Reshaping a nanobody against a winged helix-turn-helix domain

The surface this nanobody covered was made of several helices and the loops beside them, with nonpolar side chains and an exposed tyrosine lying among arginines and lysines. It belonged to a winged helix-turn-helix domain-containing protein from Parvibaculum sp. All the structures and effects on binding described here came from computation, and none from experiment.

The target sequence: MRQEERYWDHILAVLIVRGGTAPAGDVIAAVARRAGLTAADMRPTNADGRPKYKCHIEAAKQYLRHSGLVVSSGRGTWSITSKGKSSYPLSGKRHIAIKRSGNAHWY

The starting nanobody, numbered straight along its chain and not by an antibody scheme: EVQLVESGGGLVQPGGSLRLSCVGSGRTLSDYTPGWYRQAPGQEPEFLARILFGDVTIYADSVKGRFTISRDLAKSTVYLQMDYLKPEDTAVYYCNAIPIDGFPDAWGQGTQVTVSS

Structure prediction before any mutation:
């Protein structure tokens, strides 16, 4: 399982509903809530002391940037591109009406 | 959570028009950003249109100029007006709504559109 894949659609959705651009910290917080992360999920840290979940969300954003779906727009903000808006959701499209059946990585 | 139900699909000849409706219930659509998708047989779902905050609309290039998304908040309904239909537009059409806050998205069950002579 790629830890960052679970966040791809959450990042895109958060940016869409926030008008296309938002501060990275606000996106990370909203993504964590949208993904259902608990305090226990958010507690682990990397060796450098940074929370692992934030690093995973940042890695997910870098994937989206390399794919042309998100850009970094000055002052620590993330913006969704036209391609990003059109590509949402990246996963689970064929399971649109069934959010509890075998599409676990989208939840 | 909002429940979405699409309607208005059917059989239409090339060059014809259809208007799809998506009625929301449970919660008001003003708490969501609504959009439309379609899925043709053997294909991945395709984004078509969305109403963003501030009533800004976006469209996929494949339908820009032919499809128009709109909504009536008083009726809790989102529409997709489809003009100049082509056989390539044949698909199941799905209404989607992304909540401004919270999780998950709302999706309808889909309505079939068939464009055939």
């Amino acid at each position: 399982m790629r830890q960052e894949e679970r966040y791809w659609d959450h990042i895109l959705a958060v940016l869409i509903v926030r008008g296309g651009t938002a501060p990275a910290g606000d996106v990370i917080a909203a993504v964590a809530r949208r993904a259902g992360l608990t305090a226990a999920d958010m507690r682990p840290t990397n060796a450098d002391g940074r929370p692992k979940y934030k690093c995973h969300i940042e890695a997910a954003k870098q994937y989206l940037r390399h794919s042309g779906l998100v850009v970094s727009s000055g002052r620590g903000t993330w913006s969704i591109t036209s391609k990003g808006k059109s590509s949402y959701p990246l996963s689970g499209k064929r399971h649109i009406a069934i959010k509890r059946s075998g599409n676990a990585h989208w939840y | 959570e909002v429940q979405l139900v699409e309607s208005g699909g059917g059989l239409v000849q090339p060059g014809g028009s259809l208007r799809l409706s998506c009625v929301g219930s449970g919660r008001t659509l003003s708490d969501y950003t609504p959009g439309w998708y379609r899925q043709a047989p053997g294909q991945e779902p395709e984004f078509l249109a969305r109403i963003l905050f501030g009533d800004v609309t976006i469209y996929a290039d494949s339908v820009k100029g032919r499809f128009t998304i709109s909504r009536d908040l008083a009726k809790s309904t989102v529409y997709l007006q489809m003009d100049y239909l082509k056989p390539e537009d044949t698909a199941v059409y799905y209404c989607n709504a992304i909540p401004i806050d919270g999780f998950p998205d709302a999706w309808g069950q889909g309505t079939q559109v068939t464009v055939s002579s």

In the starting model, the binder's framework covered much of the site. Its Tyr37 lay against the target's Tyr88 and Pro89 and hydrogen bonded to the Tyr88 backbone, while its Pro45, Phe47, Tyr94 and Trp107 between them covered the target's Ser86, Pro89, Lys93 and Ile96. The three variable loops, CDR1 to CDR3, added further contacts. Each mutant made one replacement in the incumbent, the best design up to that point, and the replacement was carried forward only if the mutant took over that role.

The first mutant was Asp105Asn, in CDR3. The binder's aspartate had formed a salt bridge with the target's Arg34, and had both leaned on and hydrogen bonded to the target's Tyr88. With asparagine introduced, the predicted verdict for binding was impairment. The mutant could not be placed on the target with confidence. Asparagine has nearly the same shape but no charge, which suggested that the carboxylate itself mattered.

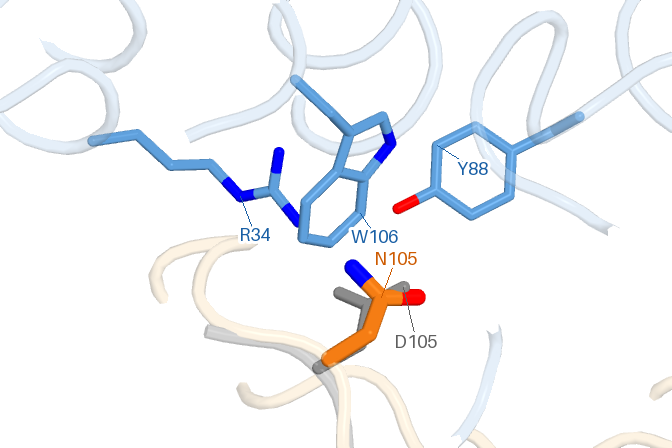
Asp105Asn laid onto the earlier pose near the target's Arg34, Tyr88 and Trp106, with the old side chain gray, the new one orange and target residues blue. The close-ups each come from a single predicted structure, whose polar contacts are dashed; the description keeps to bonds found in a majority of the models.

Pro99Arg changed a CDR3 residue that only grazed the target's Val17. Under this replacement, modelled binding was worse, and no reliable pose emerged. So light a contact explained little. Proline may have been bracing the loop, or the added positive charge may have been unwelcome on an already basic surface.

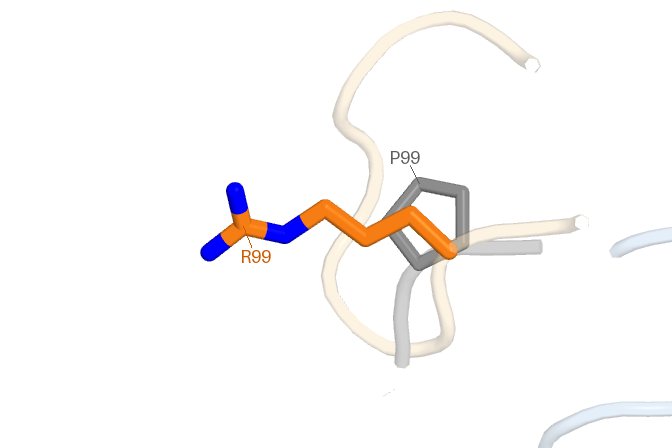
Pro99Arg, with no target residue close enough to be drawn.

Asp101Gly removed a CDR3 side chain that had no consistent contact with the target. When it was tried, binding dropped sharply, per the model, and the binder's position became uncertain. No lost contact accounted for this. Glycine could have loosened the loop, and it also took away a negative charge facing a positively charged target.

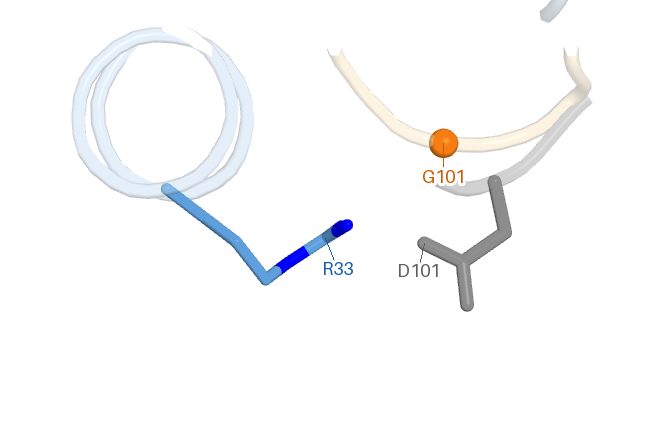
Asp101Gly laid onto the earlier pose, with the target's Arg33.

Phe103Trp enlarged a CDR3 ring that just brushed the target's Arg34. Under it, the predicted interface became stronger, and this mutant became the incumbent. The tryptophan rested against the target's His10 and Arg34, and the backbone of the binder's Gly102 gained a hydrogen bond to Arg34, although Asp105 lost its salt bridge to that arginine. A broad indole suits the flat faces of histidine and arginine, and it probably reached surface that phenylalanine could not.

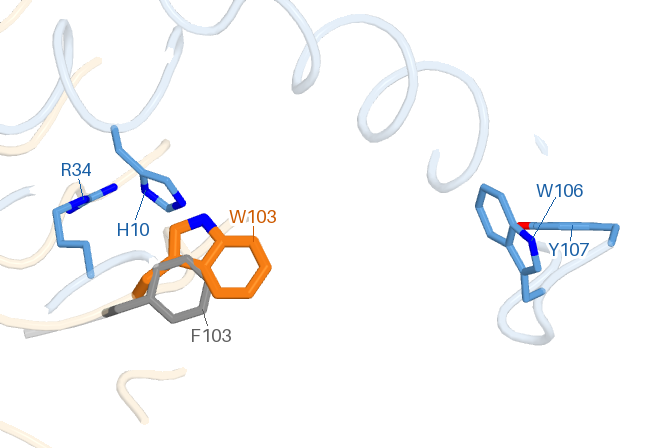
Phe103Trp with the target's His10, Arg34, Trp106 and Tyr107.

Asp105Ser returned to the binder's aspartate, now left with its hydrogen bond and close contact to the target's Tyr88. The thing to know about this replacement was that it greatly weakened the computed interaction. No trustworthy pose was found. The salt bridge had already gone, so aspartate seemed to offer something more, perhaps a fit against Tyr88 that a short, neutral serine could not match.

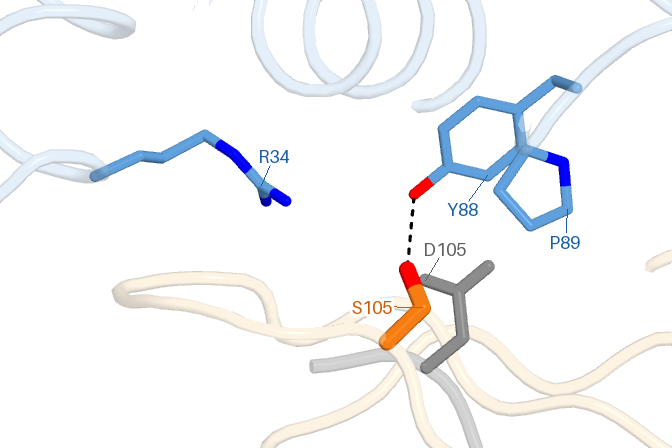
Asp105Ser with the target's Arg34, Tyr88 and Pro89.

Ile58Pro altered a CDR2 residue that lay along the target's Lys85. With proline there, the computed verdict was impaired binding, and the model could not settle on a placement. Isoleucine is well suited to covering the hydrocarbon stem of a lysine. Proline has less reach and no backbone NH, so it may also have distorted the binder's strand.

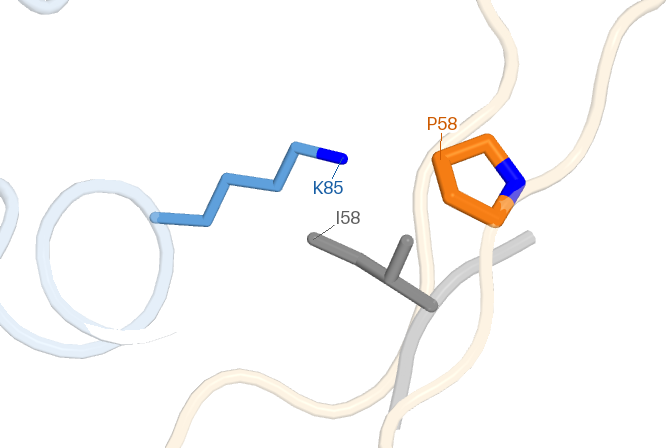
Ile58Pro with the target's Lys85.

Thr33Ile, in CDR1, replaced a threonine that sat against the target's Val17. Under it, predicted binding was worse. The isoleucine touched both Ile16 and Val17, the binder's Ile100 reached Val17, its Arg50 bonded to the target's Lys85 backbone, and the Asp105 salt bridge returned. However, Gly102 and Trp103 lost their hold on the target's Arg34, and the binder's Asp101 lost a salt bridge that it had by then formed with the target's Arg33. The extra bulk apparently shifted CDR3, costing more than it gained.

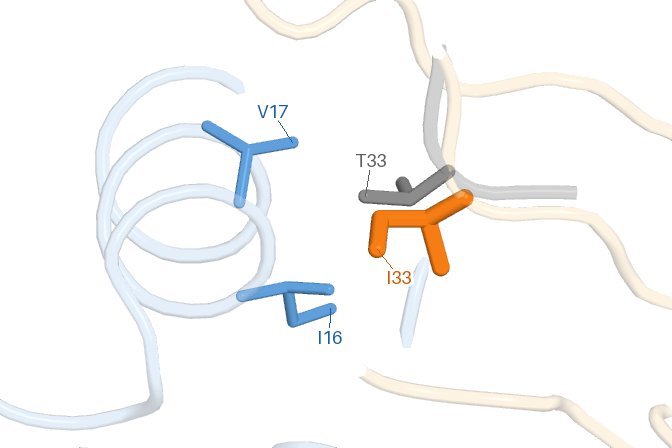
Thr33Ile with the target's Ile16 and Val17.

Ile98Met changed the CDR3 residue nestled among the target's Ile16, Val17 and Tyr88. When it was tried, binding fell steeply in the model, which offered no dependable pose. Methionine is also nonpolar, but it is longer, unbranched and more flexible. The site probably depended on shape as well as on greasiness.

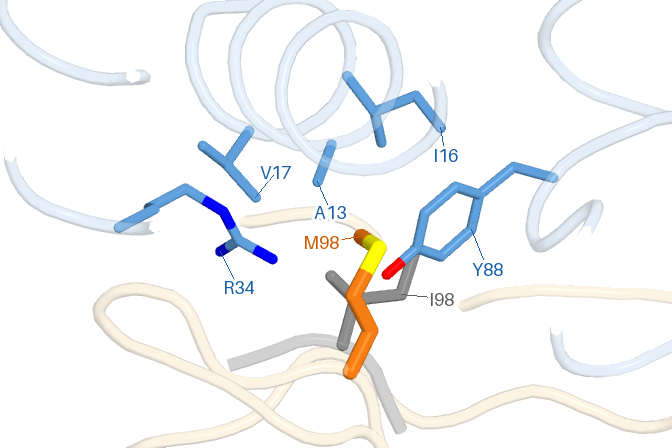
Ile98Met with the target's Ala13, Ile16, Val17, Arg34 and Tyr88.

Leu52Arg, in CDR2, replaced a leucine that made only glancing contact with the target's Ile16 and Lys85. Under it, the modelled interface became far weaker, and the binder had no convincing position. A long, positively charged side chain next to Lys85 would plausibly have been both crowded and repelled.

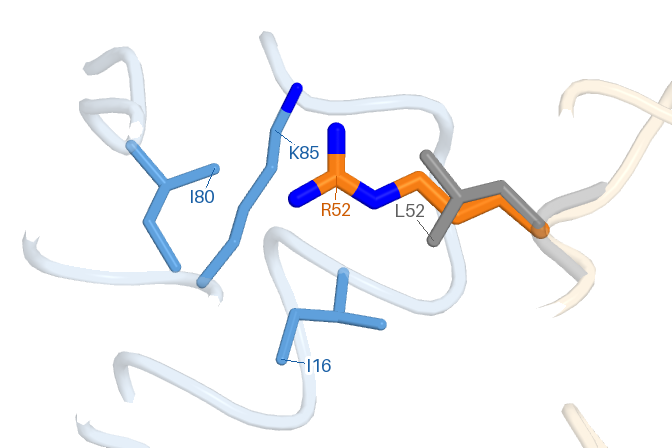
Leu52Arg laid onto the earlier pose, with the target's Ile16, Ile80 and Lys85.

Ile98Phe put an aromatic ring where the binder's isoleucine met the target's Ile16, Val17 and Tyr88. The main thing about this mutant was that it severely weakened the predicted interaction. Again the complex could not be modelled with confidence. With a flexible chain and a rigid ring both faring badly, the space seemed to fit a compact, branched side chain.

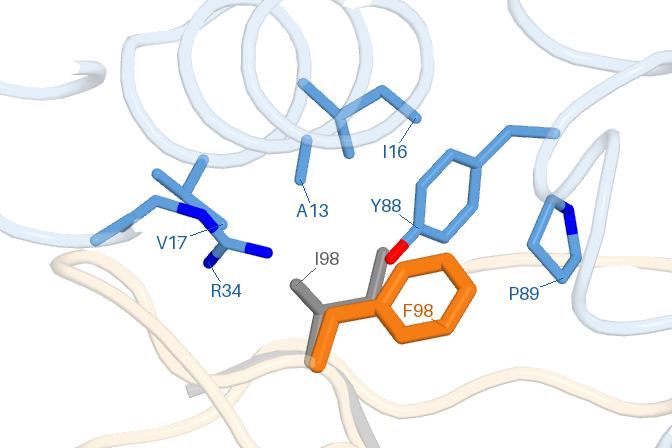
Ile98Phe with the target's Ala13, Ile16, Val17, Arg34, Tyr88 and Pro89.

Asp105Arg reversed the charge of the binder residue that hydrogen bonded to the target's Tyr88. With arginine introduced, the predicted verdict was heavy impairment, and no credible pose remained. Like asparagine and serine, it gave up the carboxylate, and it probably added repulsion from the target's nearby Arg34.

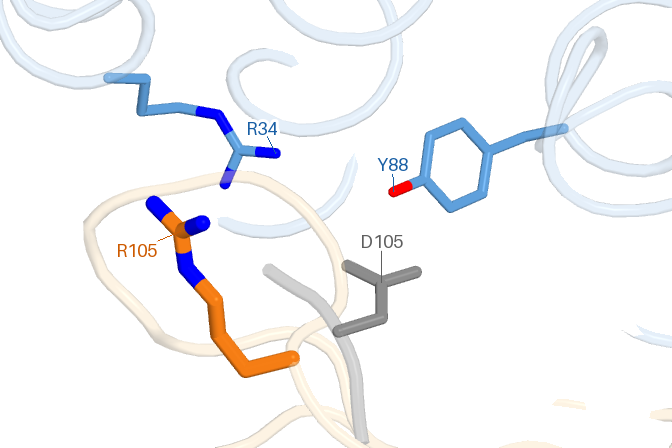
Asp105Arg laid onto the earlier pose, with the target's Arg34 and Tyr88.

Leu52Gln offered a neutral, polar side chain where the binder's leucine skimmed the target's Ile16 and Lys85. Under it, computed binding was better, making this the new incumbent. The glutamine hydrogen bonded to the Ile16 backbone and to Lys85, and also lay against that lysine. The binder's Phe53 came to rest on the target's Gly19, while its Thr33 eased away from Val17. An amide can both donate and accept hydrogen bonds, which likely let it use polar partners that leucine could not, without arginine's charge.

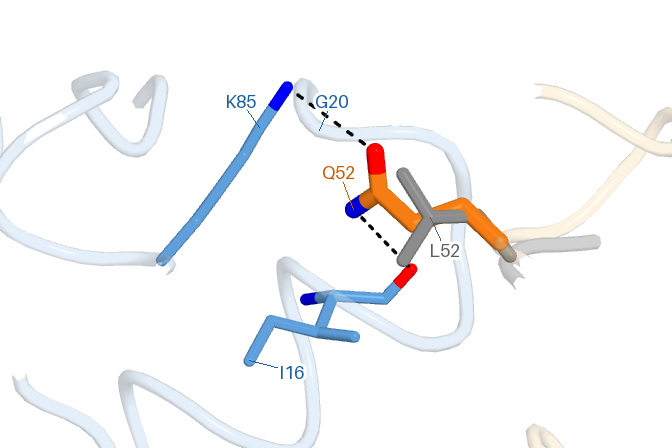
Leu52Gln with the target's Ile16, Gly20 and Lys85.

Gly102Glu added a side chain to the CDR3 residue whose backbone bonded to the target's Arg34. When it was tried, predicted binding dropped. That bond survived and the binder's Pro99 backbone gained one to Arg34, but the glutamate formed no salt bridge, and Gln52 lost its snug contact with the target's Lys85. These changes did not clearly explain the result, though the loop may have preferred glycine's backbone freedom.

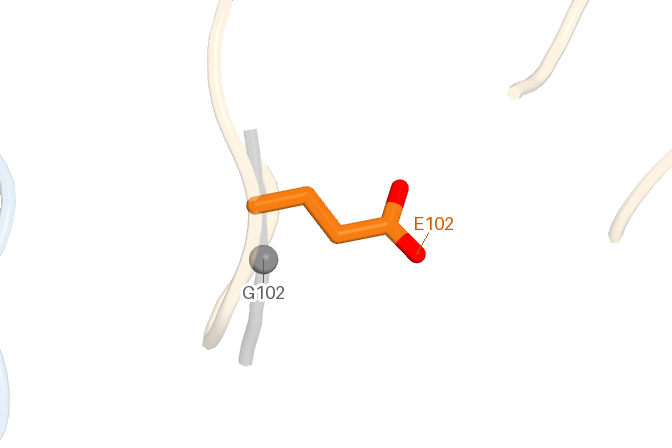
Gly102Glu, with no target residue near enough to be drawn.

Phe53Gly stripped away the CDR2 ring that rested on the target's Gly19. Under it, the interface became stronger in the model, and the mutant took over as incumbent. Gly53 made a backbone-to-backbone hydrogen bond with the target's Ile16, while the neighboring Gln52 lost its bonds to Ile16 and Lys85. Removing the ring may have let the binder's main chain approach the target more closely.

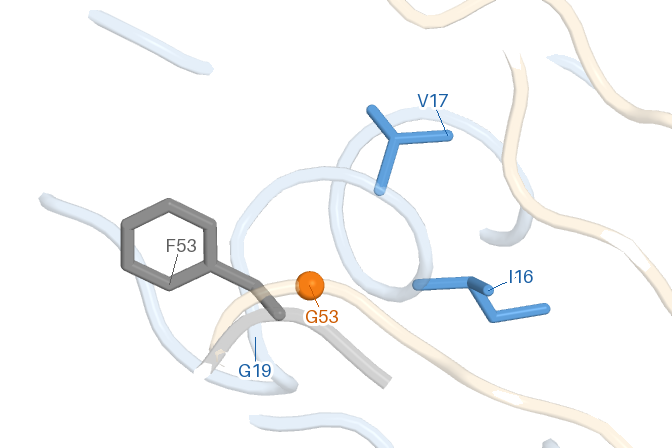
Phe53Gly with the target's Ile16, Val17 and Gly19.

Gly53Lys then put a long side chain on the binder residue that was bonded to the target's Ile16 backbone. The thing to know here was that it left the predicted interaction about the same, so glycine stayed. The lysine lost that bond and only brushed the target's Val17, Arg18 and Gly19. The binder's Arg50 gained contact with Ile16 and a bond to the Lys85 backbone, while Tyr37, Pro45 and Trp107 each gave up some packing. Gains and losses seemed to cancel, suggesting that shedding the rigid ring had mattered more than having glycine.

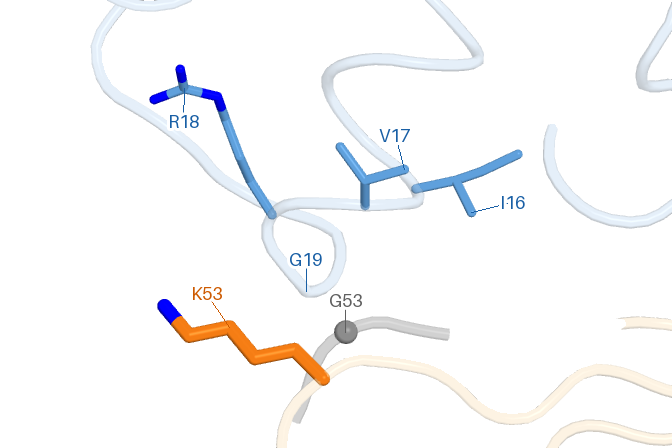
Gly53Lys with the target's Ile16, Val17, Arg18 and Gly19.

Thr33Arg replaced the CDR1 threonine, by now only lightly touching the target's Ile16 and Val17. With it introduced, the modelled verdict was a large impairment, and the binder could not be reliably positioned. As with isoleucine, there was probably too little room, and arginine also brought a charge to a nonpolar patch.

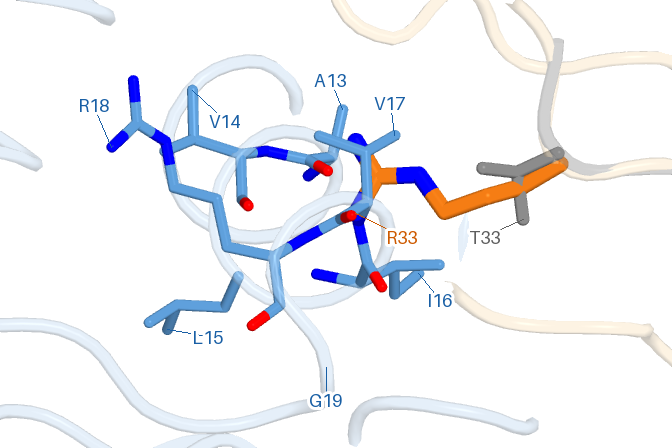
Thr33Arg laid onto the earlier pose, with the target's residues from Ala13 to Gly19.

Asp105Ser was tested again in the current incumbent, whose aspartate still leaned on and bonded to the target's Tyr88. Under it, predicted binding was far worse. This time a pose was obtained, in which serine kept a hydrogen bond to Tyr88 but no longer lay against it. A hydrogen bond alone was apparently no substitute for aspartate's reach and charge.

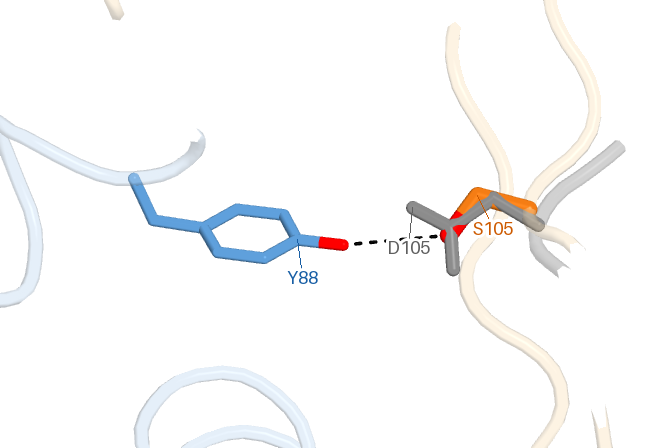
Asp105Ser with the target's Tyr88.

Thr33Ser trimmed a methyl group from the binder residue skimming the target's Ile16 and Val17. When it was tried, binding rose, per the model, and the mutant became the incumbent. Serine touched the same residues just as lightly, but the binder's Gln52 regained its hydrogen bond to the target's Lys85. The benefit thus looked indirect, with a smaller residue perhaps letting CDR2 settle, which fitted the poorer showing of isoleucine and arginine.

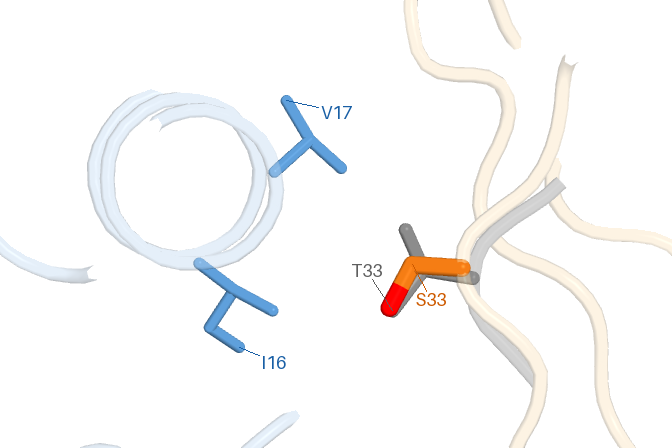
Thr33Ser with the target's Ile16 and Val17.

That mutant was the best design overall, carrying Thr33Ser, Leu52Gln, Phe53Gly and Phe103Trp. It was predicted to bind far better than the starting nanobody, and its interface was modelled with confidence.

The final sequence: EVQLVESGGGLVQPGGSLRLSCVGSGRTLSDYSPGWYRQAPGQEPEFLARIQGGDVTIYADSVKGRFTISRDLAKSTVYLQMDYLKPEDTAVYYCNAIPIDGWPDAWGQGTQVTVSS

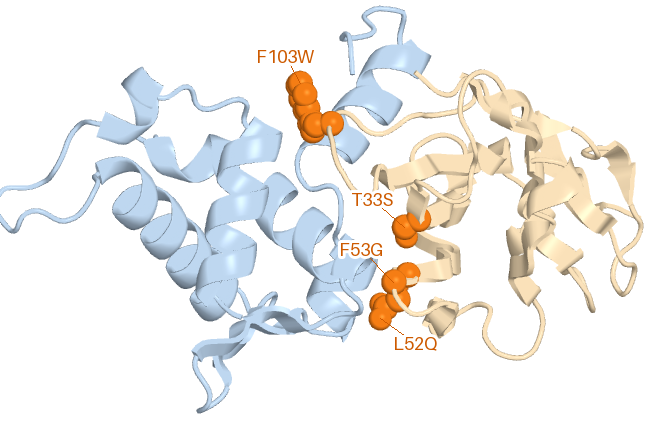
The whole final complex, with the target pale blue, the binder pale orange and the side chains that differ from the start as orange spheres.

For this target, the predictions favored a compact, branched isoleucine at binder position 98 against the target's Ile16, Val17 and Tyr88, with aspartate at 105 bonded to that tyrosine. They favored a broad tryptophan at 103 against the target's His10 and Arg34, supported by the backbone of the binder's Gly102. In CDR2 they favored a neutral glutamine at 52, which ended up bonded to the target's Lys85 and Gly19 backbone, isoleucine at 58 along Lys85, and glycine or lysine over phenylalanine at 53. Binder position 33 did best with a small serine. The framework's Tyr37, Pro45, Phe47, Tyr94 and Trp107 carried the rest of the interface, although none was varied.

The predictions argued against bulk at binder positions 33 and 98, against giving up the aspartate at 105, and against arginine at 33, 52, 99 or 105 on this basic surface. They also favored leaving the binder's Pro99, Asp101 and Gly102 alone, since even residues with little or no side-chain contact proved costly to replace.